Mutations of a minibinder against a DUF1425 domain-containing protein

The binder covered a short helical stretch and a loop bearing a tryptophan on its target, a DUF1425 domain-containing protein from unclassified candidate division Zixibacteria. All structures and binding outcomes described here came from computation, not experiment.

Target sequence: MIFITFILNSACMFTATQVKRTPIELTHPVVYKELSLKPQVGVLKTEDDIVNGLLQAKVILKNMVNWTVNCEVKVKFRDKDGFDLEDPWGWFPLTLESSELKTFTRIAPSPEAVNYTVIIQKASIDR

Starting binder, 76 residues: NNWLELALKYAPERFSEAEIRFLMRGLQQYLRDYREAVKQGDEDGIEVQLKNIILSGSLLGFTQEEVEEMIEEALQ

In silico complex, binder last:
């Protein structure tokens, strides 16, 4: 009986520890240009890497609804002082079938990038 | 439109008629709460009810266009 309670408390402790340091979703902000997209397109994870001295953002997206979602995604990189760097890529069109997972990758335009925001909007045909 | 009638026709087979009626009562309540949140300028309430409406509509088997129509109708 005590061991069962102990296991449940361990799971809660792990979750609390994650929240205290930095929630995974809050390490890199995610901004939805249309509020109705937020329940439809989930950003499950962001992974950071360094490729040839440049920050690489890997964004894992999921369609959370039962219909096809068409959206556009970009990554806005920022320097250590919080200023936006120029975006040479712009919006990337993305189509997610029901429950589909897709990975979206962007490499920073310069070595000054230390952080980024993931920005999601409706596809231009839906605007 | 009679959204309950459509839900009884379209909803996934894993739901009984009683479950569909229960979920539809919930969806109709979310739509009323959404209208009230918009009326009051309650930004947090708007976000919460949009999520509830979209996920409930998806669960019941409605199309994107039908859910958007429900949302639009709620404000009229």
């Amino acid at each position: 009986m005590i061991f069962i309670t102990f296991i449940l408390n361990s799971a809660c402790m792990f979750t609390a520890t994650q929240v205290k340091r930095t929630p995974i979703e809050l390490t890199h902000p995610v901004v939805y240009k249309e509020l109705s997209l937020k329940p439809q397109v989930g950003v499950l994870k962001t992974e950071d890497d360094i490729v040839n001295g440049l920050l690489q953002a890997k964004v894992i997206l999921k369609n959370m609804v039962n219909w096809t979602v068409n959206c556009e995604v970009k990554v806005k990189f920022r320097d250590k002082d919080g200023f936006d760097l120029e975006d040479p890529w712009g919006w990337f069109p993305l189509t997610l079938e029901s429950s589909e997972l897709k990975t979206f990758t962007r490499i920073a335009p310069s070595p000054e990038a230390v952080n980024y925001t993931v920005i999601i909007q409706k596809a231009s045909i839906d605007r | 439109n009679n959204w309950l009638e459509l839900a009884l026709k379209y909803a996934p087979e894993r739901f009984s008629e009683a479950e569909i009626r229960f979920l539809m009562r919930g969806l109709q309540q979310y739509l009323r709460d959404y209208r009230e949140a918009v009326k009051q300028g309650d930004e947090d309430g708007i976000e919460v009810q949009l999520k509830n409406i979209i996920l409930s509509g998806s669960l019941l088997g409605f199309t994107q266009e039908e859910v958007e129509e429900m949302i639009e109708e709620a404000l009229q």

Helix 3 of the binder lay across this surface. Its E47 formed a salt bridge with target K38 and, like L50, rested against target L35. Binder K51 met target P39, and I54 sat among target S36, P39, Q40 and W67. Binder S58 contacted target V65 and W67 and hydrogen-bonded to target N66. From helix 4, Q64 and V67 packed against target W67. Each mutant was made from, and compared with, the running best, initially this starting design. Mutations always refer to the binder.

K51W was predicted to bind about as well as the start and was not kept. The indole lay against target P39 as the lysine had, gaining no new partner despite its size.

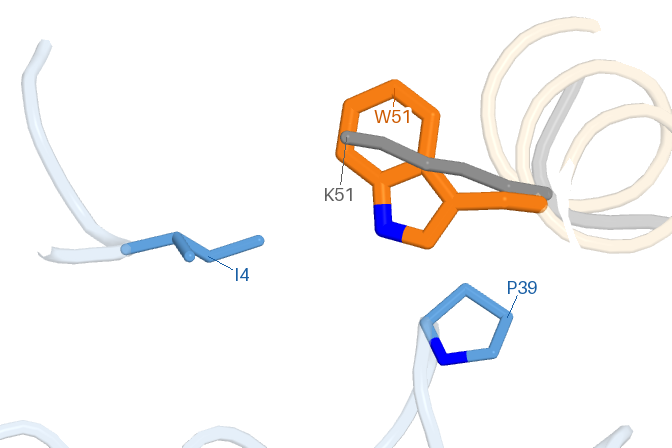
K51W near target I4 and P39, with the old side chain gray, the new one orange and target residues blue, as in all close-ups. Only one of the repeated predictions is pictured each time, with dashes for its possible hydrogen bonds; some don't hold up in repeat predictions, and the text doesn't count them.

I46R+I54W+T63M+V67Y was predicted to bind far worse, and no reliable complex emerged. Binder I46 and T63 had only grazed the target, whereas I54 and V67 both packed against target W67. Large aromatics may have crowded that region, although no single mutation could be blamed.

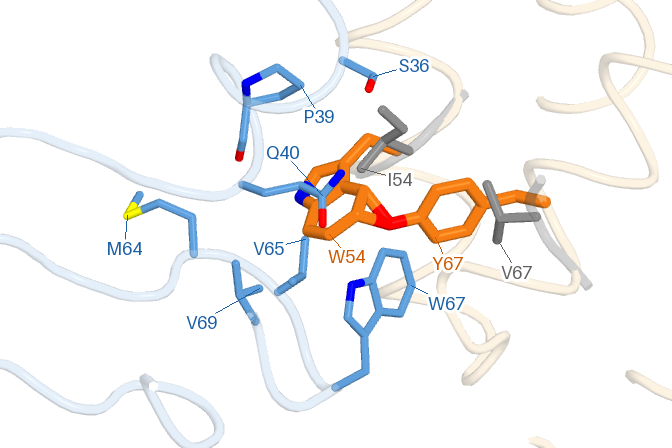
I54W and V67Y overlaid on the earlier pose, with target S36, P39, Q40 and W67.

For E5L+P12K+F22V+L55K, the prediction was worse binding. The first three positions had no stable target contact. L55 in helix 3 had brushed target P39, M64 and V65, and lysine brushed only P39 and M64. A charge may have suited these nonpolar neighbors poorly, or the distant mutations may have disturbed the fold.

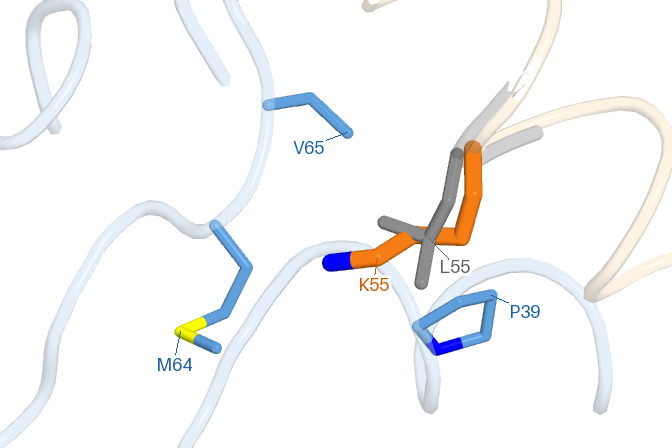
L55K with target P39, M64 and V65.

V67N alone was predicted to bind far worse and left the binder without a dependable placement. Valine had offered target W67 a compact hydrocarbon surface, which a polar amide of similar size probably could not replace.

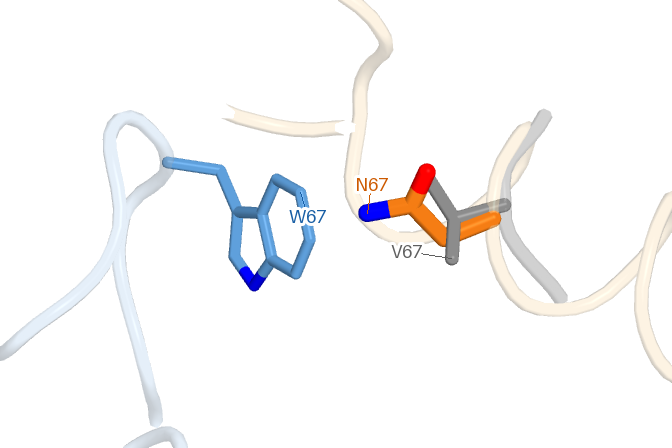
V67N overlaid on the earlier pose, with target W67.

The mutant E47V+L55A+F62V+V67A was predicted to bind far worse, with no credible docked structure. It removed the charge that paired with target K38, shortened the side chain against target W67 and trimmed two marginal contacts. These effects could not be separated.

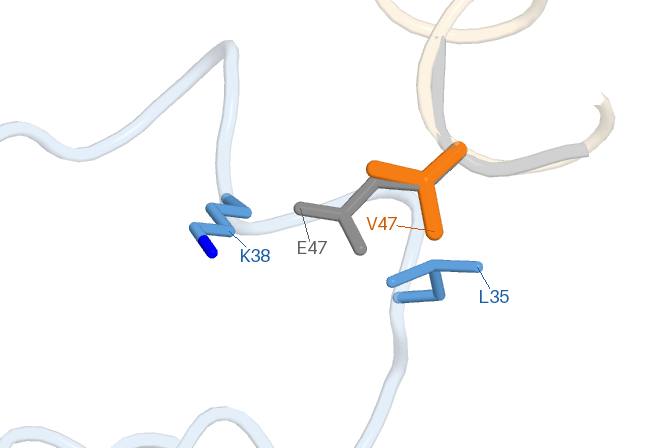
E47V overlaid on the earlier pose, with target L35 and K38.

With V67W, predicted binding was far worse and the binder's position was uncertain. Since both asparagine and tryptophan fared badly, the space beside target W67 appeared to need a side chain that was small as well as nonpolar.

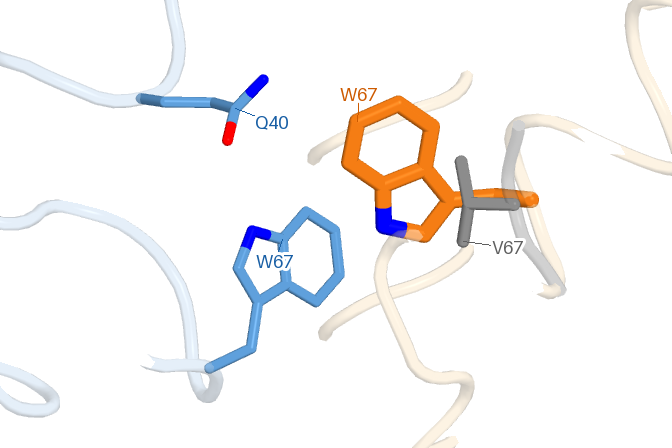
V67W overlaid on the earlier pose, with target Q40 and W67.

E47D+S58R+F62I+Q64Y was predicted to bind far worse and yielded no trustworthy complex. Aspartate kept the charge facing target K38 but shortened its reach. Arginine replaced the small serine that had hydrogen-bonded to target N66, and tyrosine added bulk beside target W67. Any of these, or the mutation at peripheral F62, could have contributed.

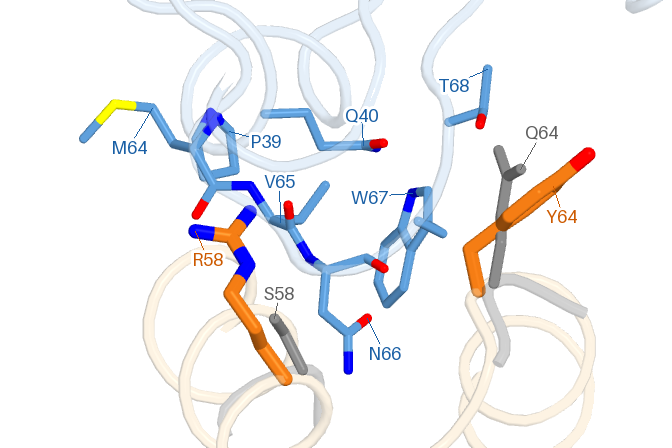
S58R and Q64Y overlaid on the earlier pose, with target V65, N66 and W67.

L23M+V48A+K51W+T63N was predicted to bind better and became the running best. Binder W51 now lay against target K38 as well as P39, while N63 grazed target W67 as threonine had. Positions 23 and 48 made no lasting target contact. Because K51W alone had changed little, the gain apparently came from the other mutations or from the combination.

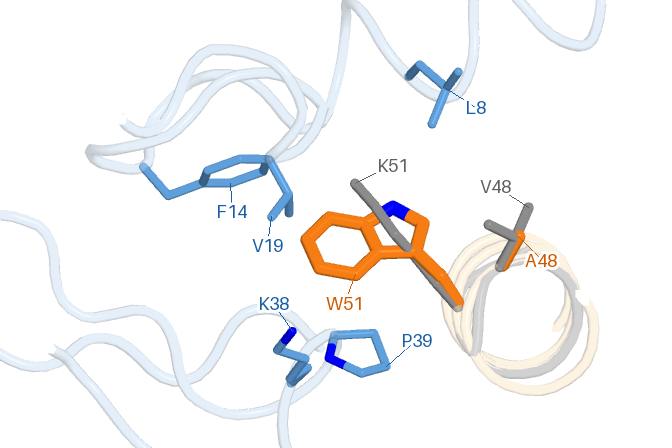
K51W and V48A, with the old binder overlaid on the new pose, near target L8, F14, V19, K38 and P39.

On this background, E47Y+L59M+N63L+Q64L was predicted to bind far worse, and its placement was unresolved. Tyrosine could not form the salt bridge to target K38, and leucine replaced the glutamine against target W67. Positions 59 and 63 had made little or no contact. Losing the charge was one plausible cause among several.

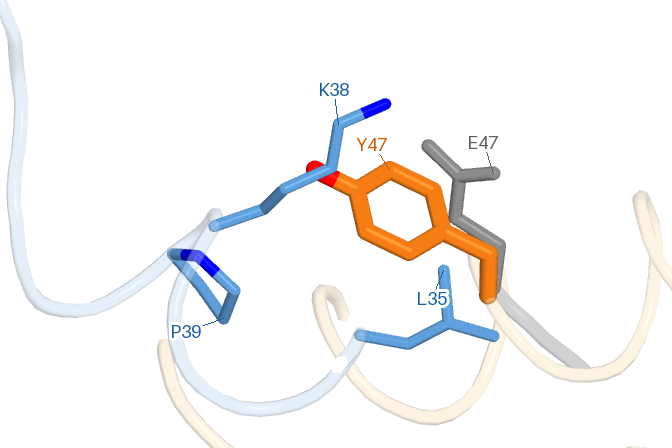
E47Y overlaid on the earlier pose, with target L35, K38 and P39.

Better binding was predicted for I71M, which was carried forward. Neither side chain at this helix 4 position held a steady target contact. Elsewhere, binder W51 gained contact with target M64, and I54 lost contact with target Q40. The effect was presumably indirect, perhaps a small adjustment of the binder's helices.

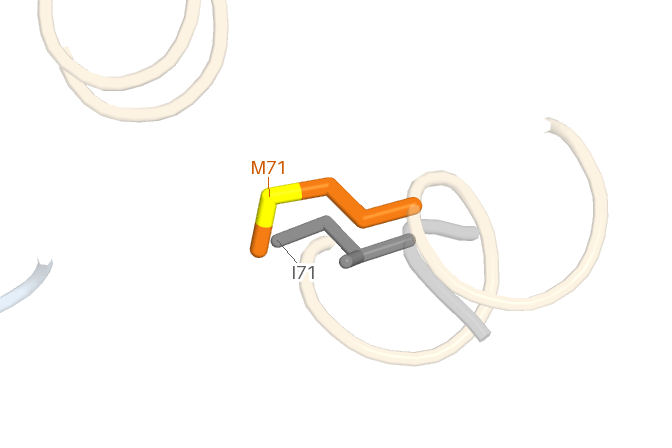
I71M, with no target residue close enough to be drawn.

N63S made no appreciable difference to predicted binding, so asparagine stayed. The binder shifted on the target, but serine still only skimmed target W67. Either small polar residue seemed acceptable in this binder loop.

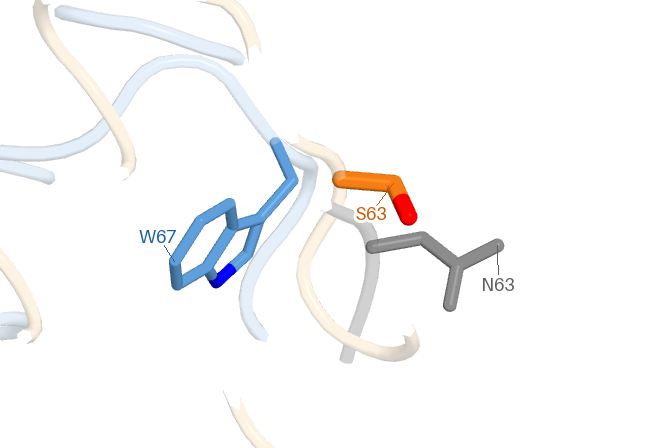
N63S with target W67.

W51Y was predicted to bind about the same and was not adopted. Tyrosine retained the packing against target K38 and P39 but lost that with M64, suggesting that the M64 contact counted for little.

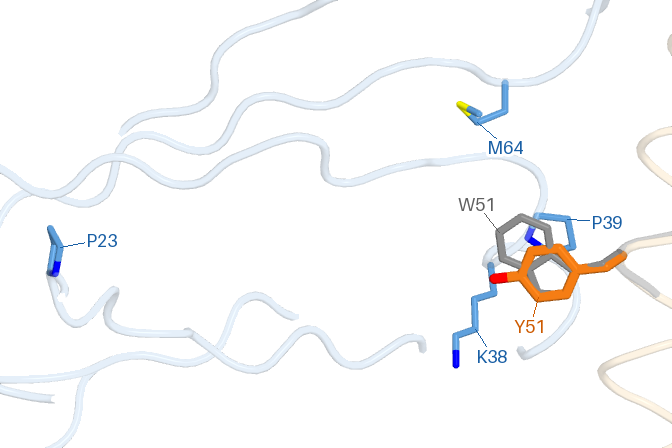
W51Y with target P23, K38, P39 and M64.

V67W, made in the current running best, was predicted to bind far worse and produced no reliable arrangement. The intervening mutations had apparently opened no room for an indole where valine met target W67.

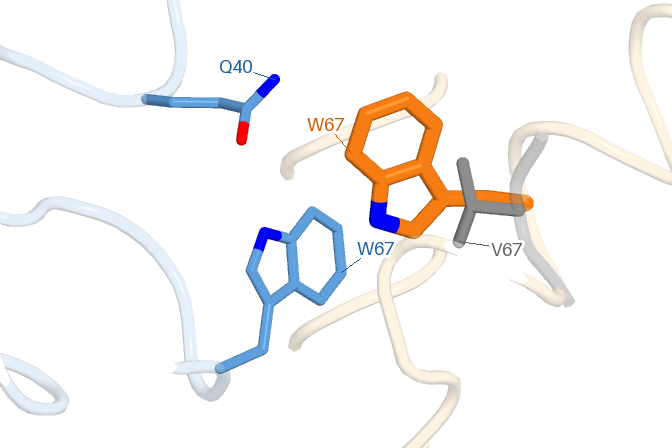
V67W overlaid on the running best's pose, with target Q40 and W67.

Binding was predicted to be far worse for I46F+I54L+F62P+Q64M, which could not be placed with confidence. I54L altered the branching of the side chain lying among target S36, P39 and W67, and Q64M changed another partner of that tryptophan. Proline may have strained the binder loop, while I46F added bulk near target L35. Their individual shares remained unknown.

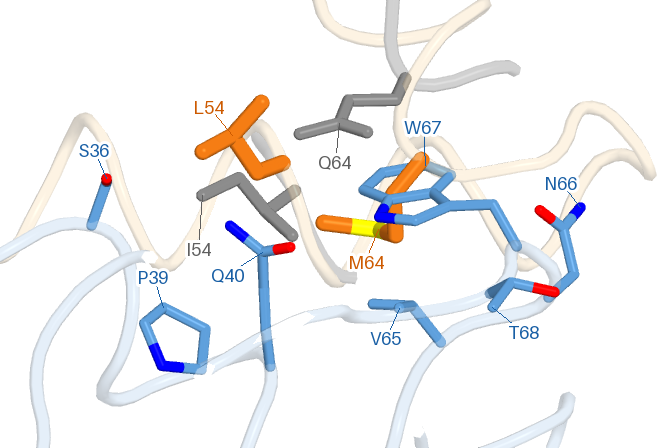
I54L and Q64M overlaid on the earlier pose, with target S36, P39, Q40 and W67.

The single mutant E47I was predicted to bind far worse. Isoleucine packed against target L35 but gave up both the packing and the salt bridge with target K38. The nonpolar contact evidently did not compensate, pointing to a need for an acidic side chain able to reach the lysine.

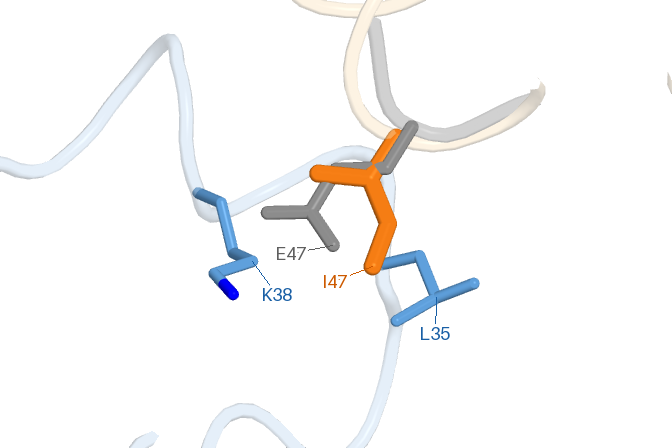
E47I with target L35 and K38.

I46F by itself was predicted to bind far worse. Phenylalanine pressed against target L35, which isoleucine had scarcely touched, and the binder moved on the target. The added bulk may have displaced it from a better fit, so a closer local contact need not mean a better interface.

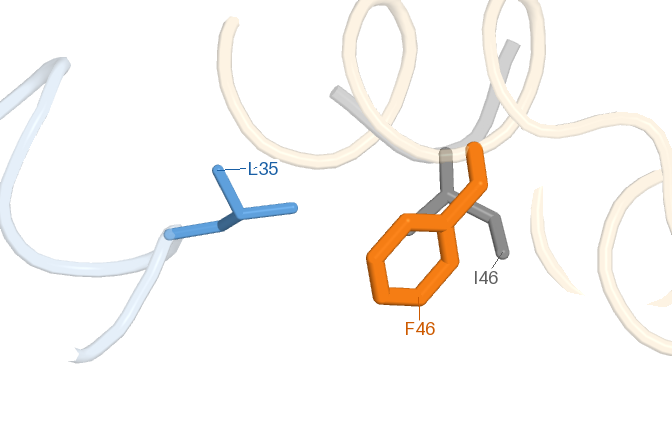
I46F with target L35.

N1M+G26A+Q28F+F62Y was predicted to bind better and became the running best. Positions 1, 26 and 28 had no persistent target contact, and Y62 brushed target N66 and W67 just as phenylalanine had. The contacts did not explain the gain. Alanine in place of glycine might have steadied helix 2, but no mutation was tested separately.

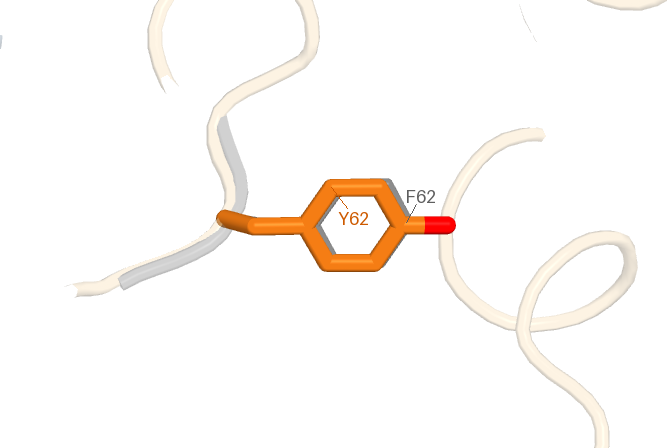
F62Y, with no target residue close enough to be drawn.

The best design overall therefore carried N1M+L23M+G26A+Q28F+V48A+K51W+F62Y+T63N+I71M. It was predicted to bind far better than the start, with a confidently modelled interface.

Final binder: MNWLELALKYAPERFSEAEIRFMMRALFQYLRDYREAVKQGDEDGIEAQLWNIILSGSLLGYNQEEVEEMMEEALQ

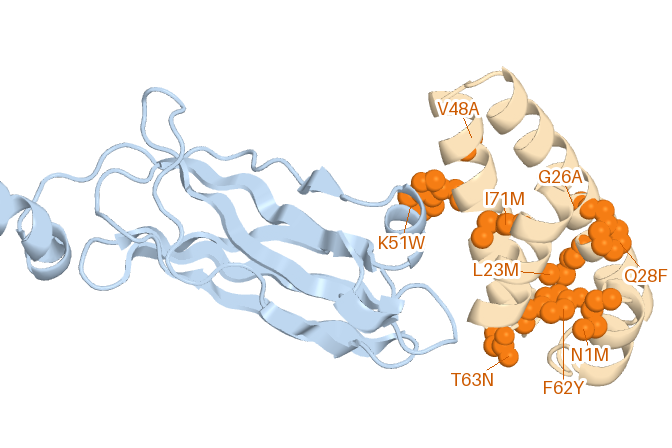
The final complex, with the target pale blue, the binder pale orange and side chains that differ from the start as orange spheres.

Taken together, the predictions favored preserving the original core of the interface. The clearest preferences were for glutamate at binder position 47, paired with target K38, and for a compact nonpolar valine at 67, against target W67. Binder I54 and Q64 also packed on that tryptophan, and S58 hydrogen-bonded to target N66, although these three were changed only in combinations. Binder L50, never varied, covered target L35, and L55 lay against target P39. Position 51 accepted lysine, tryptophan or tyrosine over P39, and position 63 accepted small polar residues.

The predictions argued against a polar or bulky side chain at 67, loss of the acid at 47 and an aromatic at 46. Every predicted gain kept the core residues and involved mutations at the rim or away from the target.